User: The target is beta-galactosidase from the PVC group, perhaps only one domain of it, and a 64-residue minibinder is being edited against it.
Target sequence: MVQRDPTRLVNIASGGNFWPVGDIVDAHRYPHPGFPFAQDLGGRFNGFVKVVGEFGGHGYPVKGHLWDAERENWGYGGLPKNEAEYKERVATSIRMLNELRAQGIAGGVYTQTTDVEGEINGLMTYDRKRIKIPAEQLAELTRVLFGK
Starting binder: QLYRLRDVLLPVFPDLASPRITELLIRFVIENNFPDADGVEYRIERDGNVITISGYRDDDDDDQ

Predicted starting complex, target first:
Amino acid sequence: MVQRDPTRLVNIASGGNFWPVGDIVDAHRYPHPGFPFAQDLGGRFNGFVKVVGEFGGHGYPVKGHLWDAERENWGYGGLPKNEAEYKERVATSIRMLNELRAQGIAGGVYTQTTDVEGEINGLMTYDRKRIKIPAEQLAELTRVLFGK
Amino acid sequence: QLYRLRDVLLPVFPDLASPRITELLIRFVIENNFPDADGVEYRIERDGNVITISGYRDDDDDDQ
Repeated sequence: MVQRDPTRLVNIASGGNFWPVGDIVDAHRYPHPGFPFAQDLGGRFNGFVKVVGEFGGHGYPVKGHLWDAERENWGYGGLPKNEAEYKERVATSIRMLNELRAQGIAGGVYTQTTDVEGEINGLMTYDRKRIKIPAEQLAELTRVLFGK
Repeated sequence: QLYRLRDVLLPVFPDLASPRITELLIRFVIENNFPDADGVEYRIERDGNVITISGYRDDDDDDQ
């Protein structure tokens, strides 16, 4: 289930058996990450841990590894024209997450790990036999997040 | 037989996420991506500031 209401607050103190300094504020935005509470960051959400709990969803079809090649296969923002464009879209999402860092966003969760039926926006095919971006390339794409 | 439920990637900004805040984020991700987590074991792998969380559970194939 994908949570789509960017104004919902999530408090994990009772669910995690731990004592947070503040609650988590979670925003979901596709395909590129965004945080729609910008004017609340110093106000009502000051002291909260801020995350983009869902972003990305960039689709890419891997021939021979689609759950059903005969149905519509989709990803957020439409399918890229080739592998290079797919990787560039992922890189752009990562760069945009890094830009949110200046607004105090502590991290993001990339959607998603595995394709689900015609929703081919995973980093891996539905059968888990093909990784769309090899680990070394993904690490290189995410280096900007740790460039300090 | 254990089935891998989901891999979840969580990039964490080290200058914004202390180890304590990182632990909070990991628990948040687990609760939002693996709800009703009775019997689920989690493996947490860290490569620099990218955290991968994998959940495992005994097959809950109902009768077949």
No laboratory affinity measurements support anything said here about structure or binding; all of it is computed. Trial 1 is D7S, in the binder's first strand. The starting design has no pose the model trusts, so D7 has no contacts to describe. What verdict would you give D7S for binding the target?

Model: Favourable: predicted binding goes up, and D7S is carried forward as the best design so far. S7 now rests against the target's T113, and its backbone hydrogen-bonds to that residue. A small, uncharged side chain may suit this spot better than a negative one, but with no trusted starting pose, the contacts can't be compared before and after.

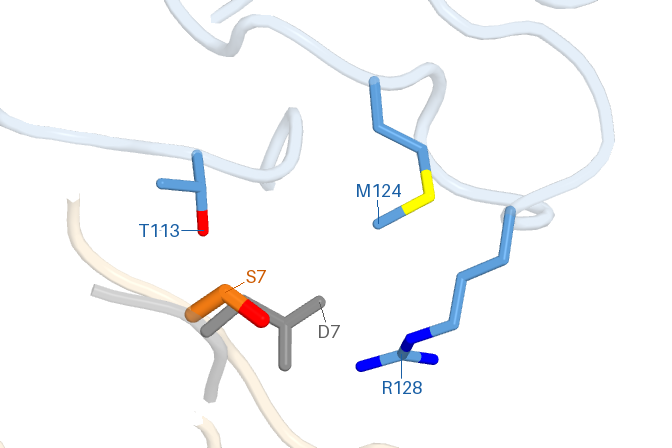
Close-up of D7S, with the old side chain in gray, the new one in orange and the target's T113, M124 and R128 in blue. The close-ups each come from a single predicted structure, whose polar contacts are dashed; only those that persist from model to model count as bonds in the text.

User: Trial 2 joins V29I+N49E. V29, in the binder's first helix, has only a marginal contact with the target's V109. N49, in a loop, lies against the target's F146. Is the V29I+N49E variant a stronger binder than the best design so far?

Model: No, it is predicted to be far weaker, so neither edit is kept. The model no longer settles on a trusted pose, which leaves no new contacts to read for I29 or E49. One possible reason is that E49 brings a negative charge to a place where N49 sat beside the hydrophobic F146. The two edits came together, though, so the blame can't be assigned.

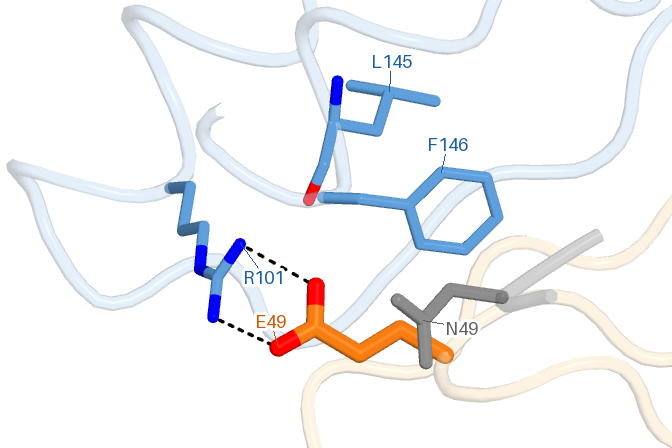
Close-up of N49E, with the target's R101, L145 and F146.

User: Trial 3 is Y3R+P11I, both in the first strand. Y3 has no lasting contact with the target. P11 sits against the target's L97, G108 and F146, and its backbone pairs with that of G108. What does Y3R+P11I do to affinity for the target?

Model: It raises it, by prediction, and both edits join the best design so far. I11 keeps the backbone bond with G108 and nestles against L97 and L145, while R3 still touches nothing lastingly. Nearby, S7 gains a backbone-to-backbone bond with T113 and a side-chain bond to it. Against that, the binder's R4 comes near the target's R128, a like charge, and the binder's L9, F13 and V50 each lose a contact. The contacts are traded as much as added, so they don't fully explain the gain, and neither edit can claim it alone.

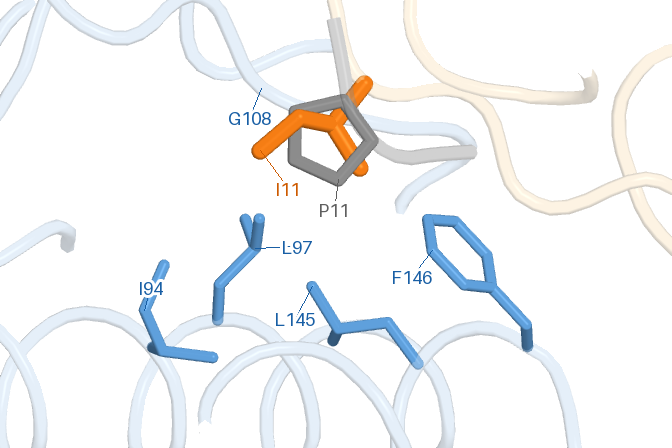
Close-up of P11I, with the target's I94, L97, G108, L145 and F146.

User: Trial 4 is V8A+F28W. V8, in the first strand, covers the target's V109 and T111. F28, in the first helix, covers I24 and D26. Predict the consequence of V8A+F28W for target engagement.

Model: Probably no change in engagement, so the best design so far stands. A8 is left with a slight touch on T113. W28 keeps I24 and D26 and adds V51 and G53. The pose shifts as well, and S7 loses its bonds to T113. Perhaps the larger aromatic ring makes up for what the small alanine gives away, but the pairing leaves that untested.

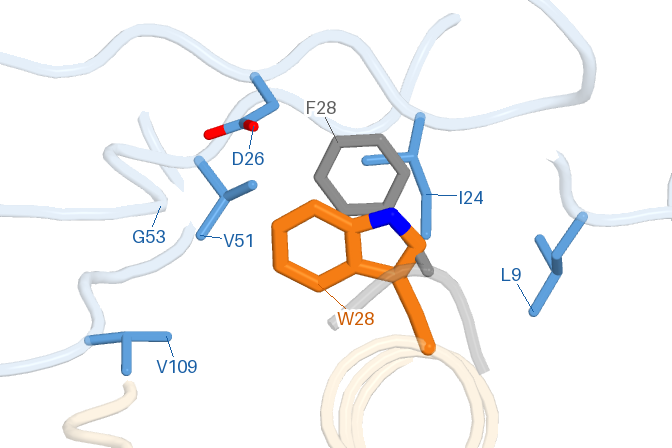
Close-up of F28W, with the target's L9, I24, D26, V51, G53 and V109.

User: Trial 5 is L9F+I11S, again in the first strand. The binder's L9 pairs backbone to backbone with the target's Y110 and lies against T113 and L123. I11 contacts L97 and L145 and pairs with G108. What verdict would you give L9F+I11S for binding the target?

Model: Unfavourable: predicted binding drops a long way, and the variant is set aside. F9 keeps the Y110 backbone bond and now meets Y110 and L138. S11 keeps only its backbone bond with G108; its side chain no longer covers L97 or L145. S7's bonds to T113 disappear too. Small, polar serine is probably a poor replacement for a hydrophobic side chain here, though this trial can't separate it from L9F.

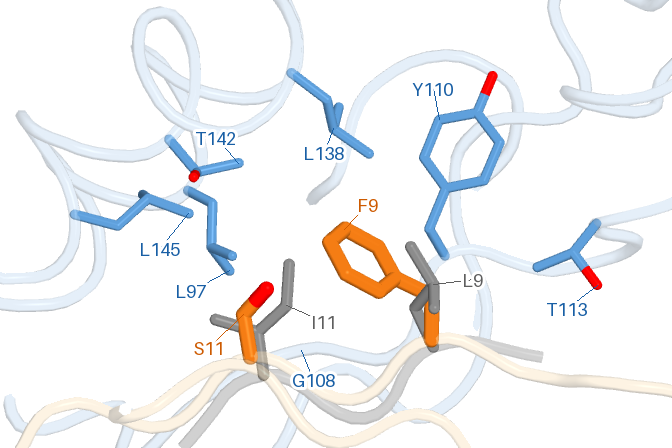
Close-up of L9F and I11S, with the target's L97, G108, Y110, T113, L138, T142 and L145.

User: Trial 6 is L9D+I21L. The binder's L9 still has its backbone bond with Y110 and its contacts with T113 and L123. I21, in the first helix, touches the target's V49. Is the L9D+I21L variant a stronger binder than the best design so far?

Model: No, the prediction makes them equivalent, and the edits are not kept. D9 holds the Y110 backbone bond and swaps hydrophobic contact for a side-chain hydrogen bond to T113. L21 touches V49 just as I21 did. Elsewhere, I11 reaches F146 and F13 reaches I105, while L16 lets go of R101. A polar side chain at 9 can apparently use T113, which may balance the lost hydrophobic contact.

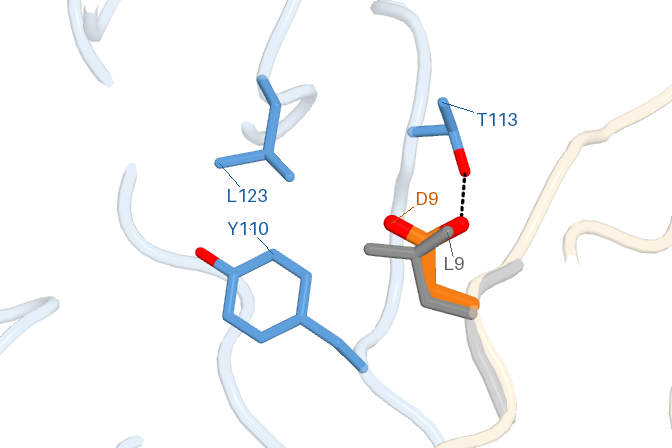
Close-up of L9D, with the target's Y110, T113 and L123.

User: Trial 7 is a single edit, I11H. I11 contacts the target's L97 and L145 and pairs with G108 through its backbone. What does I11H do to affinity for the target?

Model: It leaves it about where it was, by prediction, so I11 stays. H11 keeps the backbone bond with G108 and lies against F55, I94 and L97. The pose shifts: F13 gains I105 and F146, and the binder's D47 forms a salt bridge with the target's R143, while S7 loses its side-chain bond to T113. Histidine's ring is large enough to cover hydrophobic neighbours, which may be why this edit costs so little.

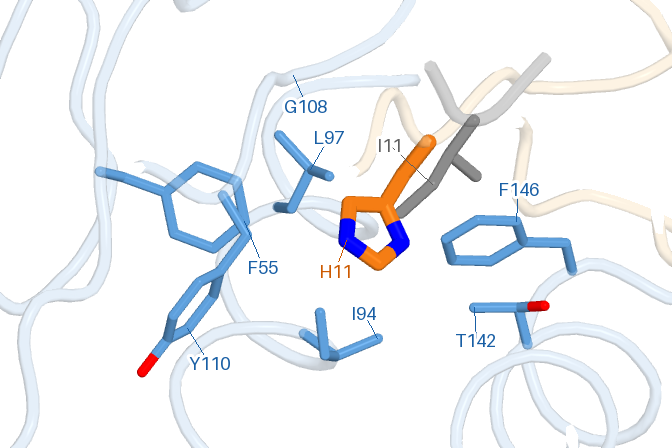
Close-up of I11H, with the target's F55, I94, L97, G108, Y110, T142 and F146.

User: Trial 8 is F13Y+L24M. F13, in the loop after the first strand, lies among the target's L97, R101, A106, G107 and L145, and its backbone pairs with A106. L24, in the first helix, only grazes I24. Predict the consequence of F13Y+L24M for target engagement.

Model: Probably no change in engagement, and neither edit is carried forward. Y13 stays in the same pocket, now also meeting I105 and F146, and its side chain hydrogen-bonds to the backbone of L97. Its own backbone bond with A106 is no longer seen. M24 reaches D23 and V49. S7's bonds to T113 and V8's contact with V109 are lost. Tyrosine keeps the aromatic ring, which probably explains why the pocket accepts it.

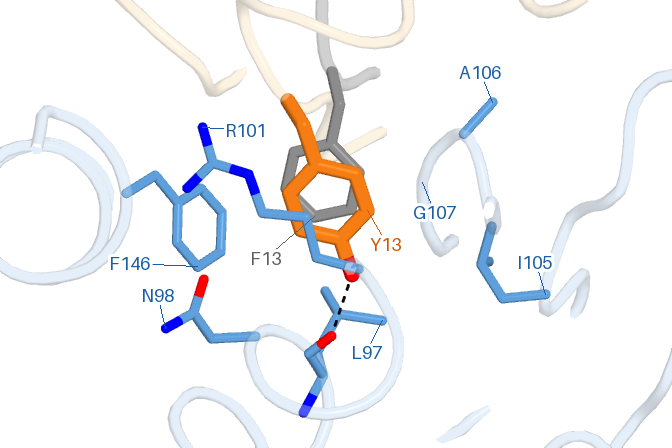
Close-up of F13Y, with the target's L97, N98, R101, I105, A106, G107 and F146.

User: Trial 9 is V8P+N33G. V8 covers the target's V109 and T111. N33, late in the first helix, has no lasting contact. What verdict would you give V8P+N33G for binding the target?

Model: Neutral: predicted binding is flat, so the best design so far is unchanged. P8 makes only light contact with V109 and T113, and G33 touches nothing lastingly. S7 loses its side-chain bond and its packing against T113. In exchange, I11 and F13 both reach F146, and D47 forms a salt bridge with R143. Those gains may offset the losses.

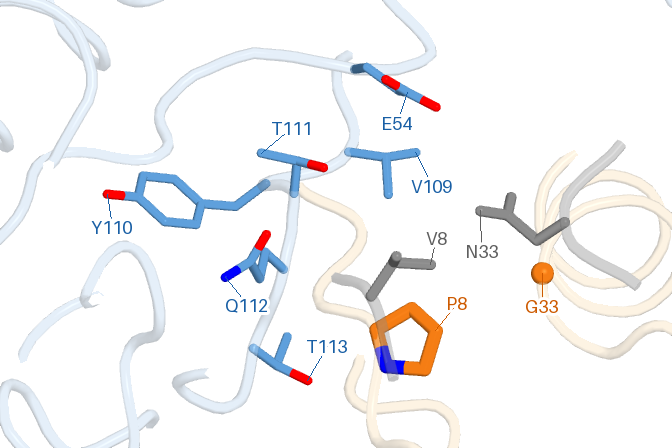
Close-up of V8P and N33G, with the target's E54, V109, Y110, T111, Q112 and T113.

User: Trial 10 is L9F+L16I. The binder's L9 has its backbone bond with Y110 and its contacts with T113 and L123. L16, in the loop, covers the target's R101, G104 and A106. Is the L9F+L16I variant a stronger binder than the best design so far?

Model: No, it is predicted to be equivalent, and both edits are dropped. F9 keeps the Y110 bond and lies against L123, A135 and L138. I16 holds all of L16's contacts and adds I105. S7 again loses its bonds to T113, while I11 and F13 gain F146. Both edits replace one hydrophobic side chain with another, which fits the flat result.

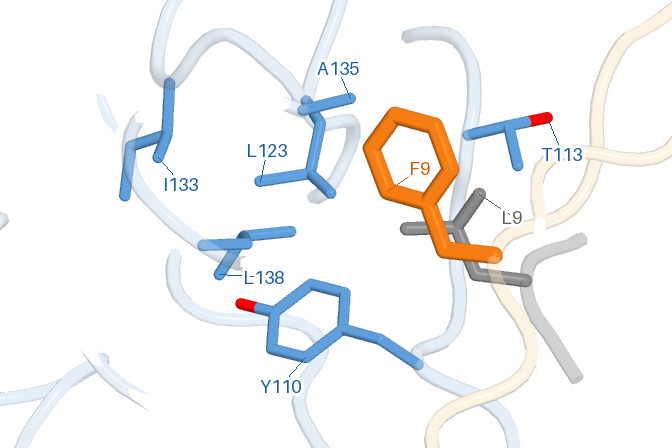
Close-up of L9F, with the target's Y110, T113, L123, I133, A135 and L138.

User: Trial 11 is V29M alone. V29, in the first helix, rests on the target's V109. What does V29M do to affinity for the target?

Model: It leaves it alone, as far as the prediction can tell, and V29 remains. M29 meets the same V109. Other contacts trade places: R4, I11 and F13 gain some, while S7 and V8 lose some. The swap is between two hydrophobic side chains that touch the same neighbour, so a flat result is unsurprising.

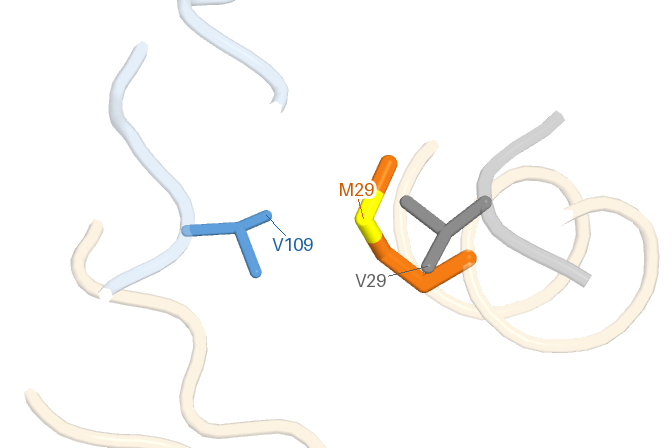
Close-up of V29M, with the target's V109.

User: Trial 12 is L9T+V12A, in the first strand. The binder's L9 has its backbone bond with Y110 and contacts T113 and L123. V12 has only faint contact with A106 and G107. Predict the consequence of L9T+V12A for target engagement.

Model: Probably stronger engagement, and both edits enter the best design so far. T9 keeps the Y110 backbone bond, and both its side chain and its backbone now hydrogen-bond to T113. A12 is as lightly placed as V12 was. Around them, S7's side chain moves from T113 to T114, bonding to that residue's side chain and backbone, and the binder's R6 forms a salt bridge with the target's E54. Threonine may suit this polar neighbour without adding a charge, but V12A came along, so the credit stays shared.

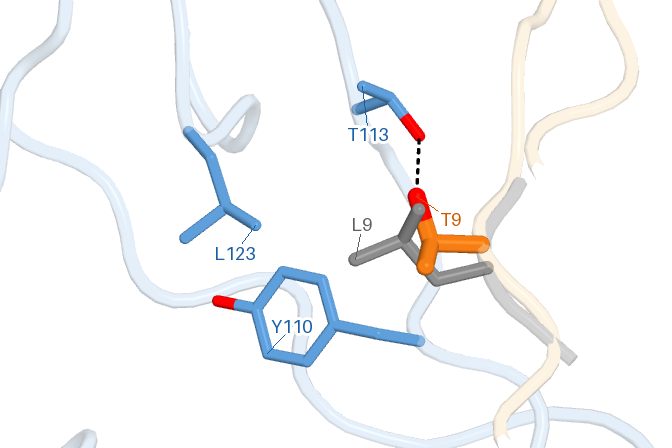
Close-up of L9T, with the target's Y110, T113 and L123.

User: Trial 13 is L16I+N33H. L16 covers the target's R101, G104 and A106. N33 only brushes E54. What verdict would you give L16I+N33H for binding the target?

Model: Neutral: predicted binding is flat, and the variant is not kept. I16 repeats L16's contacts and adds I105. H33 lies against E54, but R6 loses its salt bridge with that same residue, and F28 loses G53. The new contact at E54 may simply replace the old one.

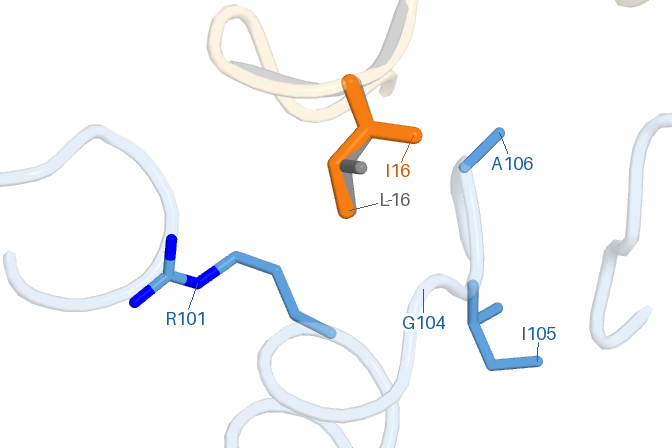
Close-up of L16I, made alongside N33H, with the target's R101, G104, I105 and A106.

User: Trial 14 is L16I+E31A. L16 has the same three neighbours. E31, in the first helix, lies against the target's own L9. Is the L16I+E31A variant a stronger binder than the best design so far?

Model: No, the two are predicted to be equivalent, so L16 and E31 stay. I16 again adds I105, while A31 has no lasting contact. Losing E31's contact seems to cost little, perhaps because a charged side chain gains little from a leucine.

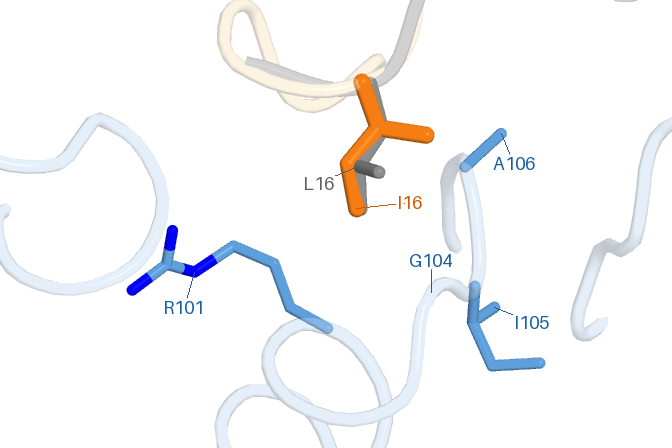
Close-up of L16I, made alongside E31A, with the target's R101, G104, I105 and A106.

User: Trial 15 is S7Q alone. S7 pairs backbone to backbone with the target's T113, and its side chain bonds to T114's side chain and backbone. What does S7Q do to affinity for the target?

Model: It reduces it sharply, by prediction, and S7 stays. Q7 has only a slight touch on T113, and all of S7's hydrogen bonds are gone. R6 loses its salt bridge with E54, V8 its backbone bond to T113, and L25 its contact with A106. Glutamine is polar too, so its greater size is the likelier problem. As a single edit, this result belongs to position 7.

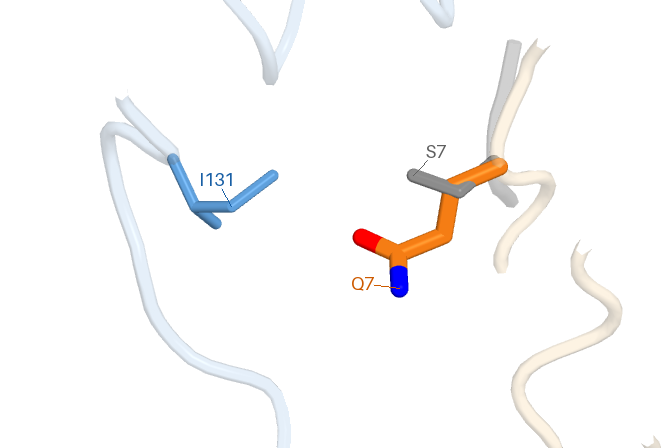
Close-up of S7Q, with the old binder laid onto the new pose and the target's I131.

User: Trial 16 is L16I by itself, with L16 against R101, G104 and A106. Predict the consequence of L16I for target engagement.

Model: Probably no change in engagement, so L16 is retained. I16 keeps all three neighbours and adds I105, yet the extra contact brings no predicted gain. The two side chains are equal in size and both hydrophobic, which probably makes them interchangeable here.

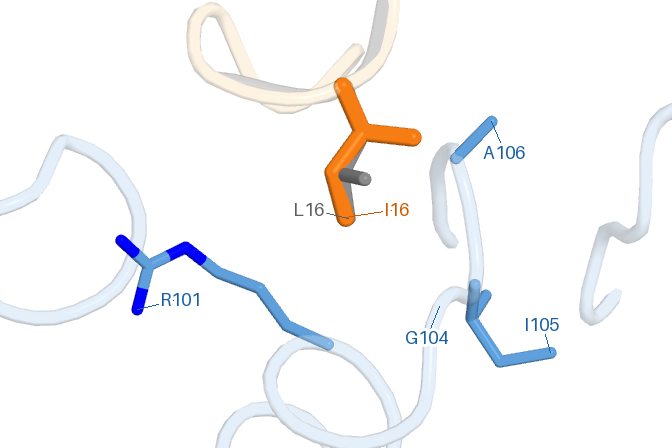
Close-up of L16I as a single edit, with the target's R101, G104, I105 and A106.

User: Trial 17 is L16I+I21E. L16 is placed as before, and I21 touches the target's V49 from the first helix. What verdict would you give L16I+I21E for binding the target?

Model: Neutral: predicted binding is flat, and the edits are not adopted. I16 keeps G104 and A106 but not R101, and E21 still lies against V49. Position 21 probably sits where a charge can be tolerated.

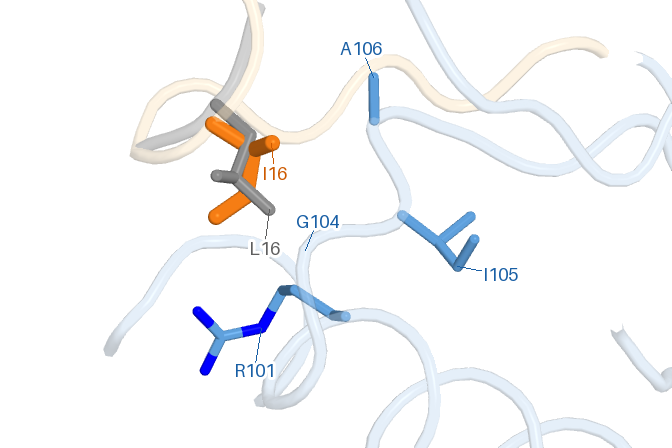
Close-up of L16I, made alongside I21E, with the target's R101, G104, I105 and A106.

User: Which design is the overall best, and what does this target want from a binder?

Model: The overall best is the design from trial 12, carrying Y3R, D7S, L9T, P11I and V12A. It is predicted to bind far better than the start, and its modelled interface is confident.
Final design: QLRRLRSVTLIAFPDLASPRITELLIRFVIENNFPDADGVEYRIERDGNVITISGYRDDDDDDQ

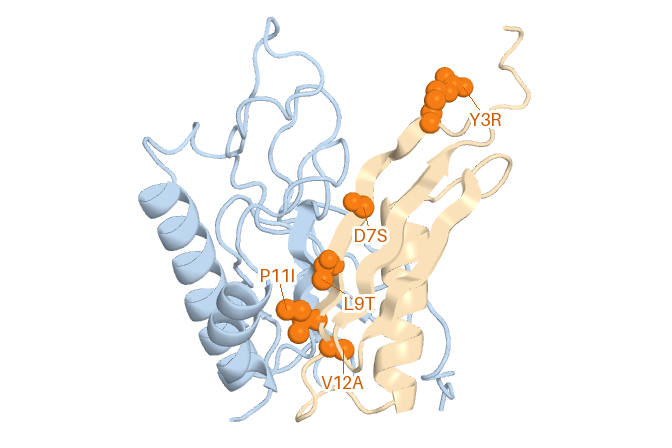
The whole final complex, with the target in pale blue, the binder in pale orange and the side chains that differ from the start as orange spheres.

The predictions favor a first strand that pairs its backbone with the target: S7 with T113, T9 with Y110, I11 with G108, and F13, just beyond the strand, with A106. Position 7 wants a small polar side chain that can bond to T114; avoid glutamine there. Position 9 is forgiving: phenylalanine and aspartate both held level in company with other edits, and threonine came with a gain shared with V12A. Position 11 wants a side chain that covers hydrophobic residues such as L97. Isoleucine does so, and histidine holds level. Serine is best avoided, although its large loss came with L9F, an edit that held level in another pairing.

Position 13 wants an aromatic ring among L97, R101, I105, A106, G107 and L145. In the helix, F28 covers L9, N11, I24, D26, V51 and G53 of the target, and tryptophan also held level there in a pair. L25 adds hydrophobic contact with V49, V51 and A106. Position 16 takes leucine or isoleucine equally, and position 29 takes valine or methionine.

Charges work best opposite their partners: D15 with the target's R101, and R6 with its E54, where N32 also hydrogen-bonds. R4 sits near the like-charged R128, a possible weak point that no trial tests. Near F146, where N49, V50 and P14 gather, be wary of adding a negative charge; N49E came with a collapse in the prediction, though V29I was changed at the same time.